The target was a hydroxymyristoyl-ACP dehydratase from Acetobacteraceae, or possibly one domain of it, with this sequence: MSDGPWTARFRVPADHPCLPGHFPGRPVVPGVVLLDHVMQAAQAAGLAGAGPGATARLPAAKFLRPVGPEEEVELTLRRTATGRLAFAGSVAGTPAFQGELA

The starting design was a 94-residue minibinder: MLPIIKESELTEEERELLKKAMIITVEEYEGKIKYVSVGIYPKPEDKEKVRKLAKKLAKKLAKKLSKKGYDGVTIVLMVRDENGKVTAEVIYSN

Co-folded model of the target and the binder:
């Protein structure tokens, strides 16, 4: 566990308020919601590098495919050589987003 | 990460709102679609005041970003209740 990678799993339920209007006929979980889950997972694992009070510290993210309602995200976190926290999320083995927390 | 917009291009009110933003990111799909996503965490008692301000900010921000080649903006209110549970609500999407 302490040697990483650290893993977590989450899903956004179909009735979640982040879905209506985003987008009509094609519900997609907003990227900032996915990143909020990354920050929660980092805190739960004791990997405080970008605490909940930090502002605009996550510009280094790529979104590779949309994440839909009820899709289970497998999240992996690891510490980089420079001490930053790298994250990657996948859905059914397909990469969905990745990046680094400062 | 690309700077979304310079502070000198923001009004004082817009700067104050963005200080409450915890997450600002660019969503780019298939190299063609670029959305700026902003996650704002108001206190529960400020939710409606912040919602109105954020909707006002979103239209101005979307216009400024359109001039910079972004396709739109999505603003999400993330309200943390007294138990620490976060509820995320899309309040603007272009």
């Amino acid at each position: 566990m302490s040697d990483g990678p650290w893993t977590a799993r989450f899903r956004v339920p179909a009735d979640h308020p982040c879905l209506p209007g985003h987008f009509p006929g094609r519900p997609v979980v907003p990227g900032v919601v996915l990143l909020d889950h990354v920050m929660q997972a980092a805190q739960a694992a004791g990997l405080a590098g970008a605490g909940p009070g930090a502002t605009a510290r996550l510009p280094a993210a790529k979104f590779l495919r949309p994440v839909g309602p009820e899709e289970e995200v497998e999240l992996t976190l690891r510490r980089t050589a420079t001490g930053r926290l790298a994250f990657a999320g996948s859905v059914a083995g397909t990469p969905a987003f990745q990046g680094e927390l400062a | 990460m690309l700077p979304i917009i310079k502070e000198s291009e923001l009004t004082e009110e817009e700067r104050e709102l963005l200080k409450k933003a915890m997450i600002i990111t660019v969503e780019e799909y298939e190299g063609k679609i670029k959305y700026v996503s902003v996650g704002i965490y108001p206190k529960p008692e400020d939710k409606e005041k912040v919602r109105k301000l954020a909707k006002k900010l979103a239209k101005k921000l979307a216009k400024k970003l359109s001039k910079k080649g972004y396709d739109g903006v999505t603003i999400v209110l993330m309200v943390r209740d007294e138990n620490g549970k976060v509820t995320a609500e899309v309040i603007y999407s272009n």

The site centred on a target helix carrying G31, V32, V33, L35, D36 and M39. Around it lay loop residues from H16 to P30, another loop from A54 to P59, and a strand bearing F63. The binder faced this surface with four strands. All structures and outcomes here were computed predictions, and none was measured in an experiment. Each design added substitutions to the template, meaning the best binder so far.

The first design combined M22K and M78R, and the modelled interface deteriorated. On the binder's third strand, M78 had rested against the target's V32, V33 and D36. Arginine formed a salt bridge to D36 but left both valines, while K22 reached the target's M39 and P52. The binder's fourth strand also lost its backbone hydrogen bonds to the target, which may have outweighed the gains.

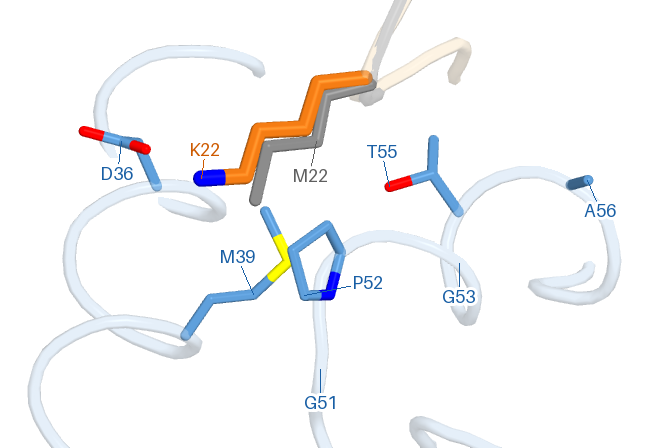
M22K near target M39, P52 and A56, with the old side chain in gray, the new one in orange and target residues in blue. Here and below, any dashes link polar atoms that lie close in one sampled model; the discussion ignores those that don't recur across predictions.

M1V with Y41N left the modelled interface essentially unchanged. Binder position 1 had no lasting contact in either form. The loop residue Y41 had hydrogen-bonded to the target's D36, which the shorter asparagine only grazed, suggesting that this bond was dispensable.

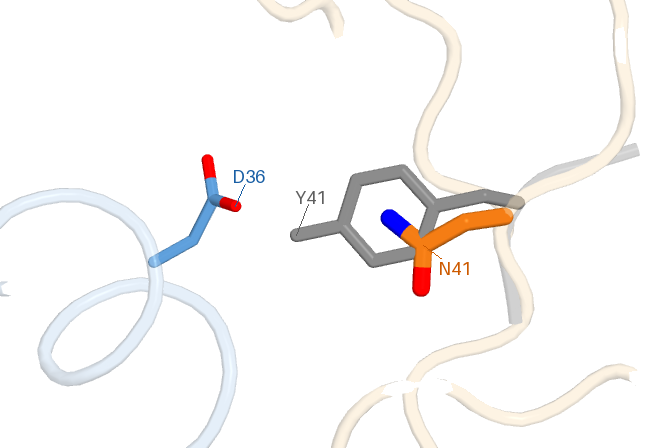
Y41N beside target D36.

Next came M22F and S93V, and the modelled interface held level. Phenylalanine on the first strand settled against the target's M39, while position 93 gave up its faint contacts. Binder T25 lost the target's L35, and binder S37 and M78 lost its V32, so gains and losses may have cancelled.

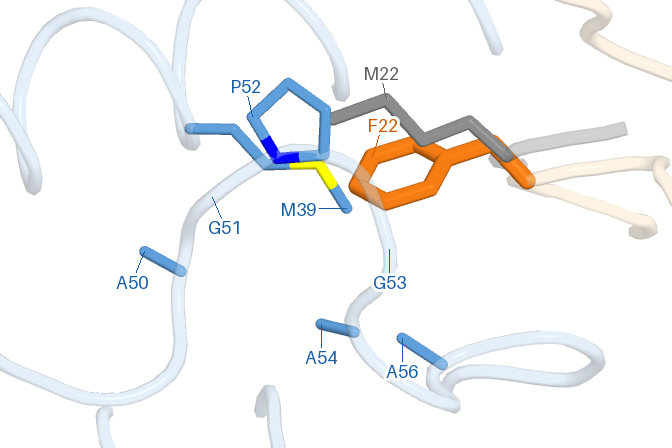
M22F with target M39, P52 and A56.

With V26A and M78K, the modelled interface deteriorated. Binder position 26 remained peripheral. The lysine made a salt bridge to the target's D36 and a hydrogen bond to its V32 backbone, but binder I23 and T25 came away from target L35. The new polar contacts apparently did not repay the lost hydrophobic packing in this setting.

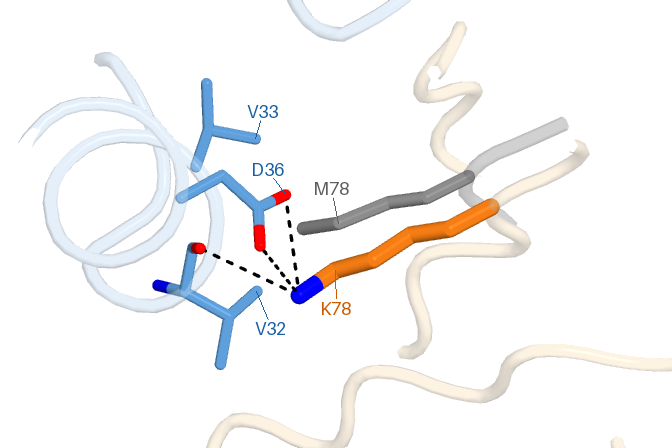
M78K with target V32, V33 and D36.

Pairing I23S with V86T made little difference to the modelled interface. Serine surrendered most of the broad contact that I23 had made around the target's V32, L35 and M39. Meanwhile T86 met target D36, and binder T25 and V76 picked up target V32 and V33 respectively, perhaps compensating.

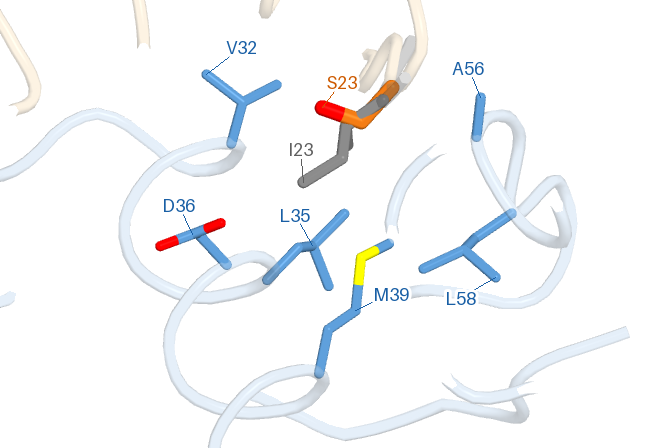
I23S among target V32, L35, D36, M39 and L58.

The modelled interface deteriorated with Y35A and E89V. Alanine on the second strand still touched the target's F23, and valine on the fourth still touched its P17. The contacts did not explain the result, although alanine offers a neighbouring ring much less surface than tyrosine does.

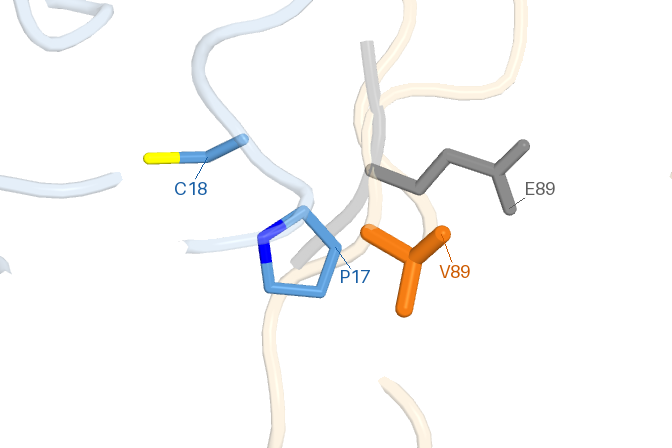
E89V next to target P17 and C18.

A design carrying E27M, T74L and V90L left the modelled interface about where it was. Binder E27 had hydrogen-bonded to the target's G31 backbone, and T74 to its H22. Their nonpolar replacements both leaned on target P30 instead, while the fourth strand lost its backbone bonds to target P17 and C18. Packing seemed to have been traded evenly for hydrogen bonding.

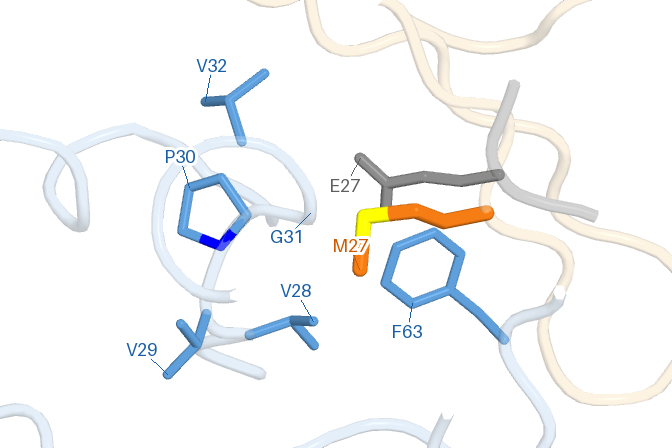
E27M with target P30, G31 and F63.

T74I and A88M came next, and the modelled interface improved. Isoleucine exchanged the hydrogen bond to target H22 for packing against C18, H22 and P30. Position 88 lost its backbone bond to target C18, but methionine stretched across C18, V33 and D36. Binder S37 also gained hydrogen bonds to the target backbone at G31 and V32. The larger nonpolar side chains plausibly filled the space better, though neither could be credited alone. Both entered the template.

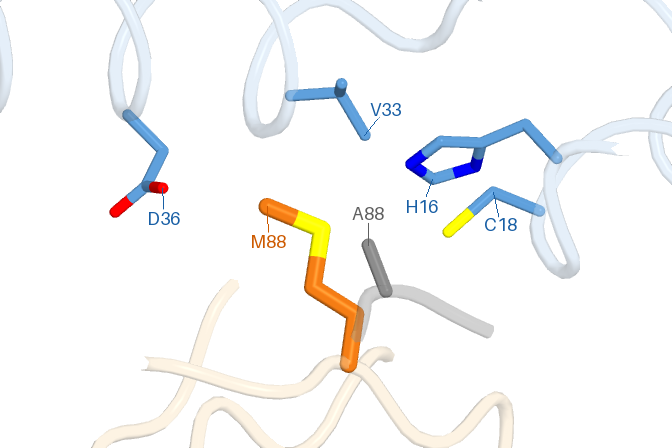
A88M among target H16, C18, V33 and D36.

After V73Y and R80I, the modelled interface deteriorated sharply. On the third strand, V73 had only brushed the target's F23, and R80 had lain against its P52. The variant could not be placed reliably on the target, so there were no new contacts to reveal which substitution was responsible.

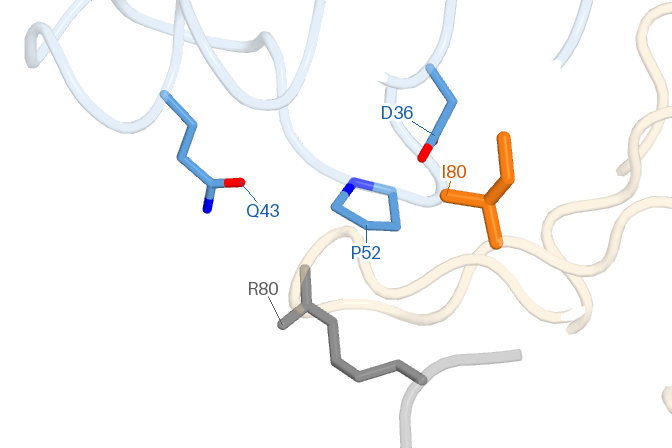
R80I, overlaid on the template's pose, with target D36, Q43 and P52.

Combining Y35V with I74H made the modelled interface deteriorate. In the template, Y35 had covered the target's H22, F23 and V28, whereas valine reached only F23. The more polar histidine kept target H22 and P30 but lost C18, and binder S37 lost its bond to target G31. Poorer coverage of the target's loop was a likely cost.

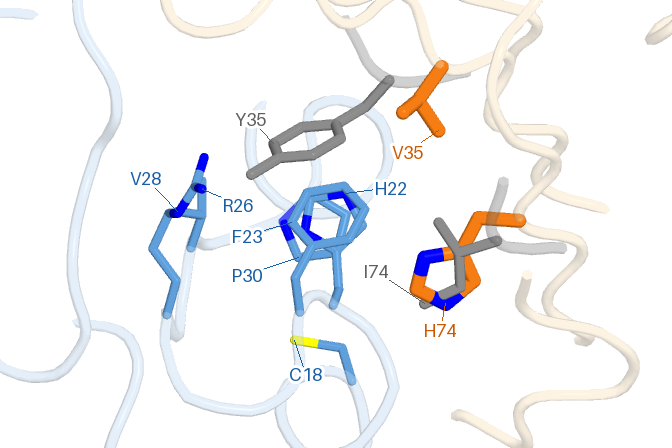
I74H and Y35V with target C18, H22, F23, V28 and P30.

With S37D and M78K, the modelled interface improved. Aspartate on the second strand kept the hydrogen bonds to the target's G31 and V32 backbone. These residues begin a helix, where exposed amide groups typically welcome a negative charge. Lysine made a salt bridge to target D36, and binder E27 gained a hydrogen bond to target H22. Since M78K had fared differently alongside V26A, the benefit probably came from D37 or from the pairing. This design became the template.

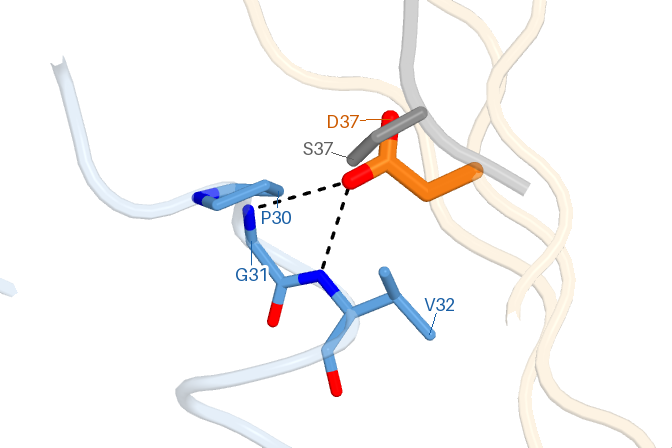
S37D beside target P30, G31 and V32.

The next design introduced Y29V and D37S, and the modelled interface deteriorated. On the first strand, Y29 had spanned the target's H22, F23, V28 and P66, of which valine retained only F23. Serine still touched target V32, but the hydrogen bonds to the helix backbone were gone. Either loss could have mattered.

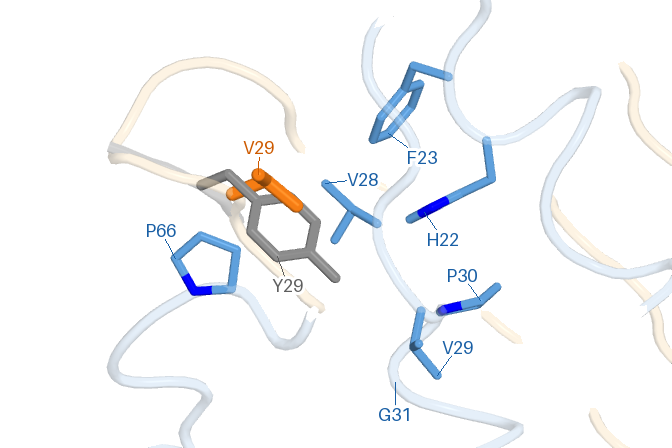
Y29V with target H22, F23, V28 and P66.

Under I23H and E27I, the modelled interface deteriorated. Histidine stayed against the target's V32 and L35 and reached L58, but left D36 and M39. Isoleucine kept target F63, yet its side chain could not reproduce the glutamate's hydrogen bonds to H22 and G31. The binder shifted on the target, possibly because that polar anchor was missing.

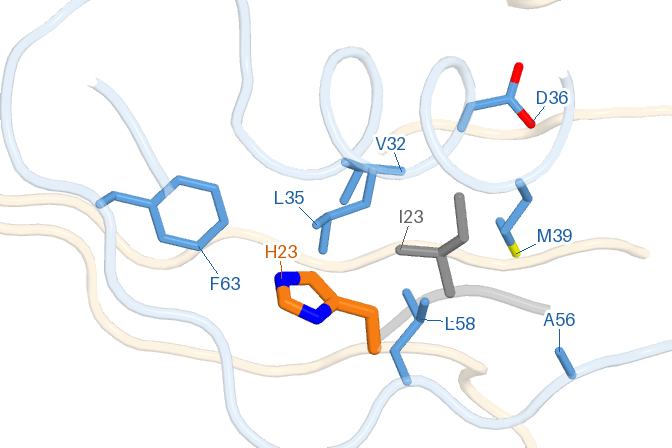
I23H among target V32, L35, D36, M39 and L58.

Y29V and D37S were then combined with L61I, and the modelled interface deteriorated. Position 61, in the binder's second helix, made no lasting target contact before or after. Coverage of the target loop shrank as before and the bonds to target G31 and V32 vanished, so the added substitution offered no evident rescue.

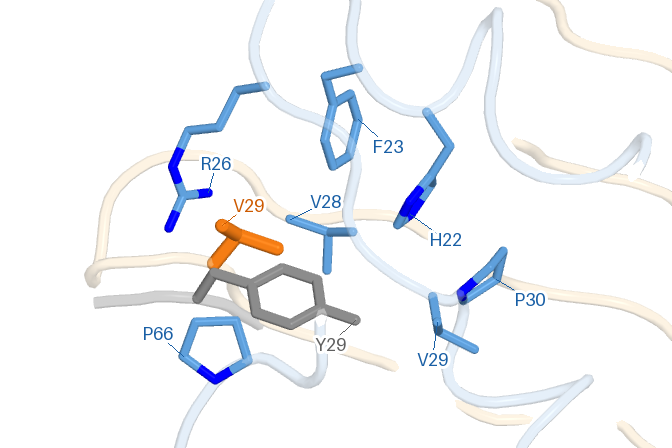
Y29V near target H22, F23, R26, V28 and P66.

V26L together with E27K made the modelled interface deteriorate severely. Leucine gained a firmer contact with the target's F63, but lysine kept none of the glutamate's contacts with H22, G31 and F63. The binder moved, and its I23 left the target helix. A positive charge was probably ill suited to the start of that helix, although the two substitutions were not separated.

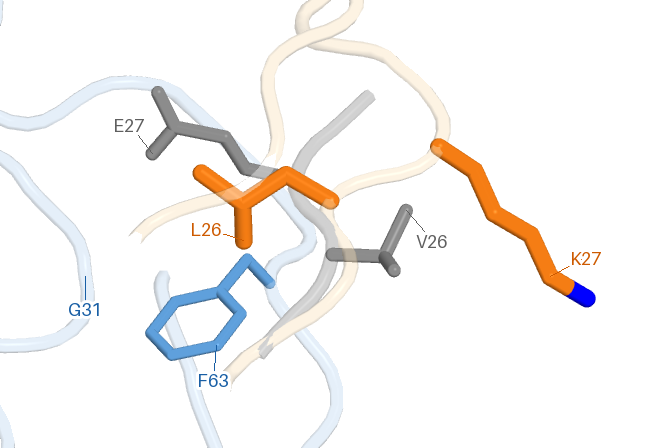
E27K and V26L with target G31 and F63, the template overlaid on the new pose.

When A21K and Y92H were introduced, the modelled interface deteriorated. Binder loop position 21 lost its backbone hydrogen bond to the target's R57. On the fourth strand, Y92 had hydrogen-bonded to the target backbone at P17, C18 and G21, while the shorter histidine merely rested on G21. Attachments to two target loops were thus lost together, and either may have contributed.

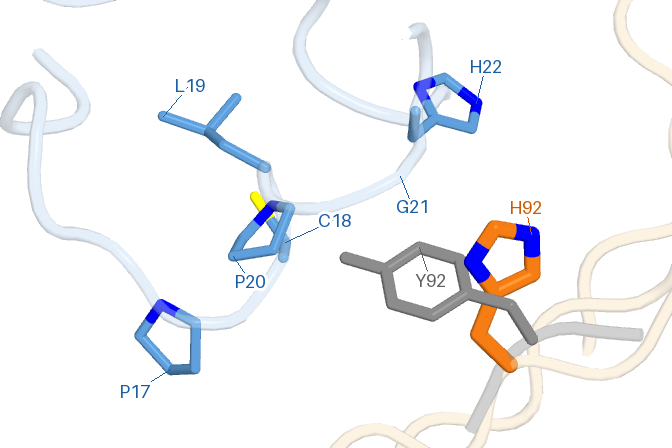
Y92H with target P17, C18, G21 and H22.

The modelled interface improved with M22A, Y29V and E89F. Alanine preserved the backbone pairing with the target's A56, valine touched its F23 and V28, and position 89 had no stable contact in either form. Binder Y41 gained packing against target D36. These modest changes did not clearly explain the improvement, but they showed that V29 could be accommodated with D37 present. All three substitutions were carried forward.

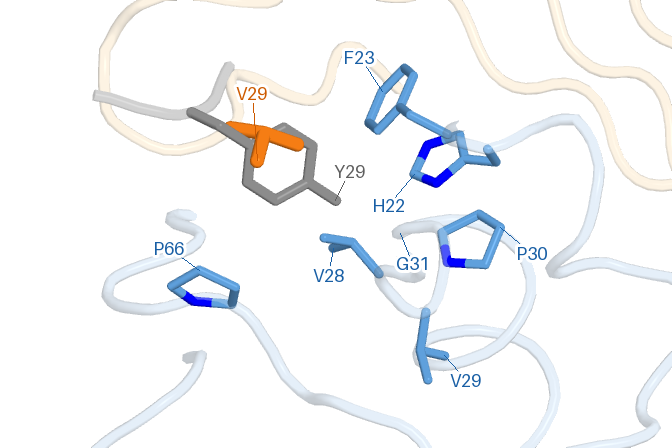
Y29V among target H22, F23, V28 and P66.

With D37S and I91V, the modelled interface deteriorated greatly. Binder position 91 had no persistent target contact with either side chain, whereas serine again lost the hydrogen bonds to the target's G31 and V32. Every design that reverted D37 had fallen behind its template, pointing to the aspartate as important, though it was never changed alone.

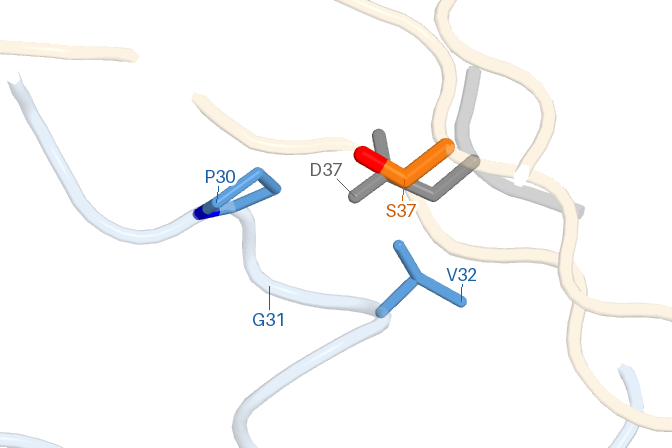
D37S beside target P30, G31 and V32.

The best design overall carried M22A, Y29V, S37D, T74I, M78K, A88M and E89F. Its modelled interface was greatly improved over the start and was predicted with confidence. Its sequence was: MLPIIKESELTEEERELLKKAAIITVEEVEGKIKYVDVGIYPKPEDKEKVRKLAKKLAKKLAKKLSKKGYDGVIIVLKVRDENGKVTMFVIYSN

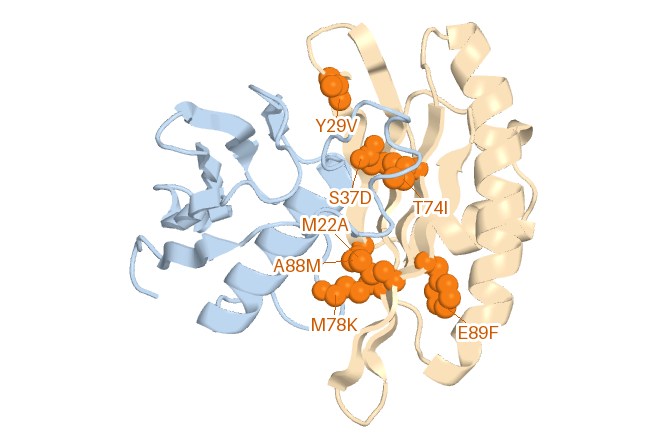
The final complex, with the target in pale blue, the binder in pale orange and side chains that differ from the start as orange spheres.

Taken together, the predictions favored acidic side chains at binder positions 27 and 37, hydrogen-bonded to the backbone where the target helix begins. With D37 in place, they accommodated a lysine at binder position 78 opposite the target's D36. Nonpolar packing surrounded these polar contacts: binder I23 and V76 lay on the helix, and I74, which arrived with M88, lay on target H22 and P30. Tyrosines suited binder positions 35 and 92, the first covering target H22 and F23 and the second bonding to the nearby loop backbone. At the other edge, the binder's backbone around positions 19 to 24 held target A56, R57 and L58, and a small side chain sufficed at binder position 22.

The predictions disfavored designs that returned binder position 37 to serine, put lysine or isoleucine at 27, shrank the tyrosines at 35 or 92, or combined V73Y with R80I. Each of those results involved more than one substitution. Nor did a salt bridge to the target's D36 guarantee a better modelled interface: it was favored only when the binder also presented D37 to the start of the helix.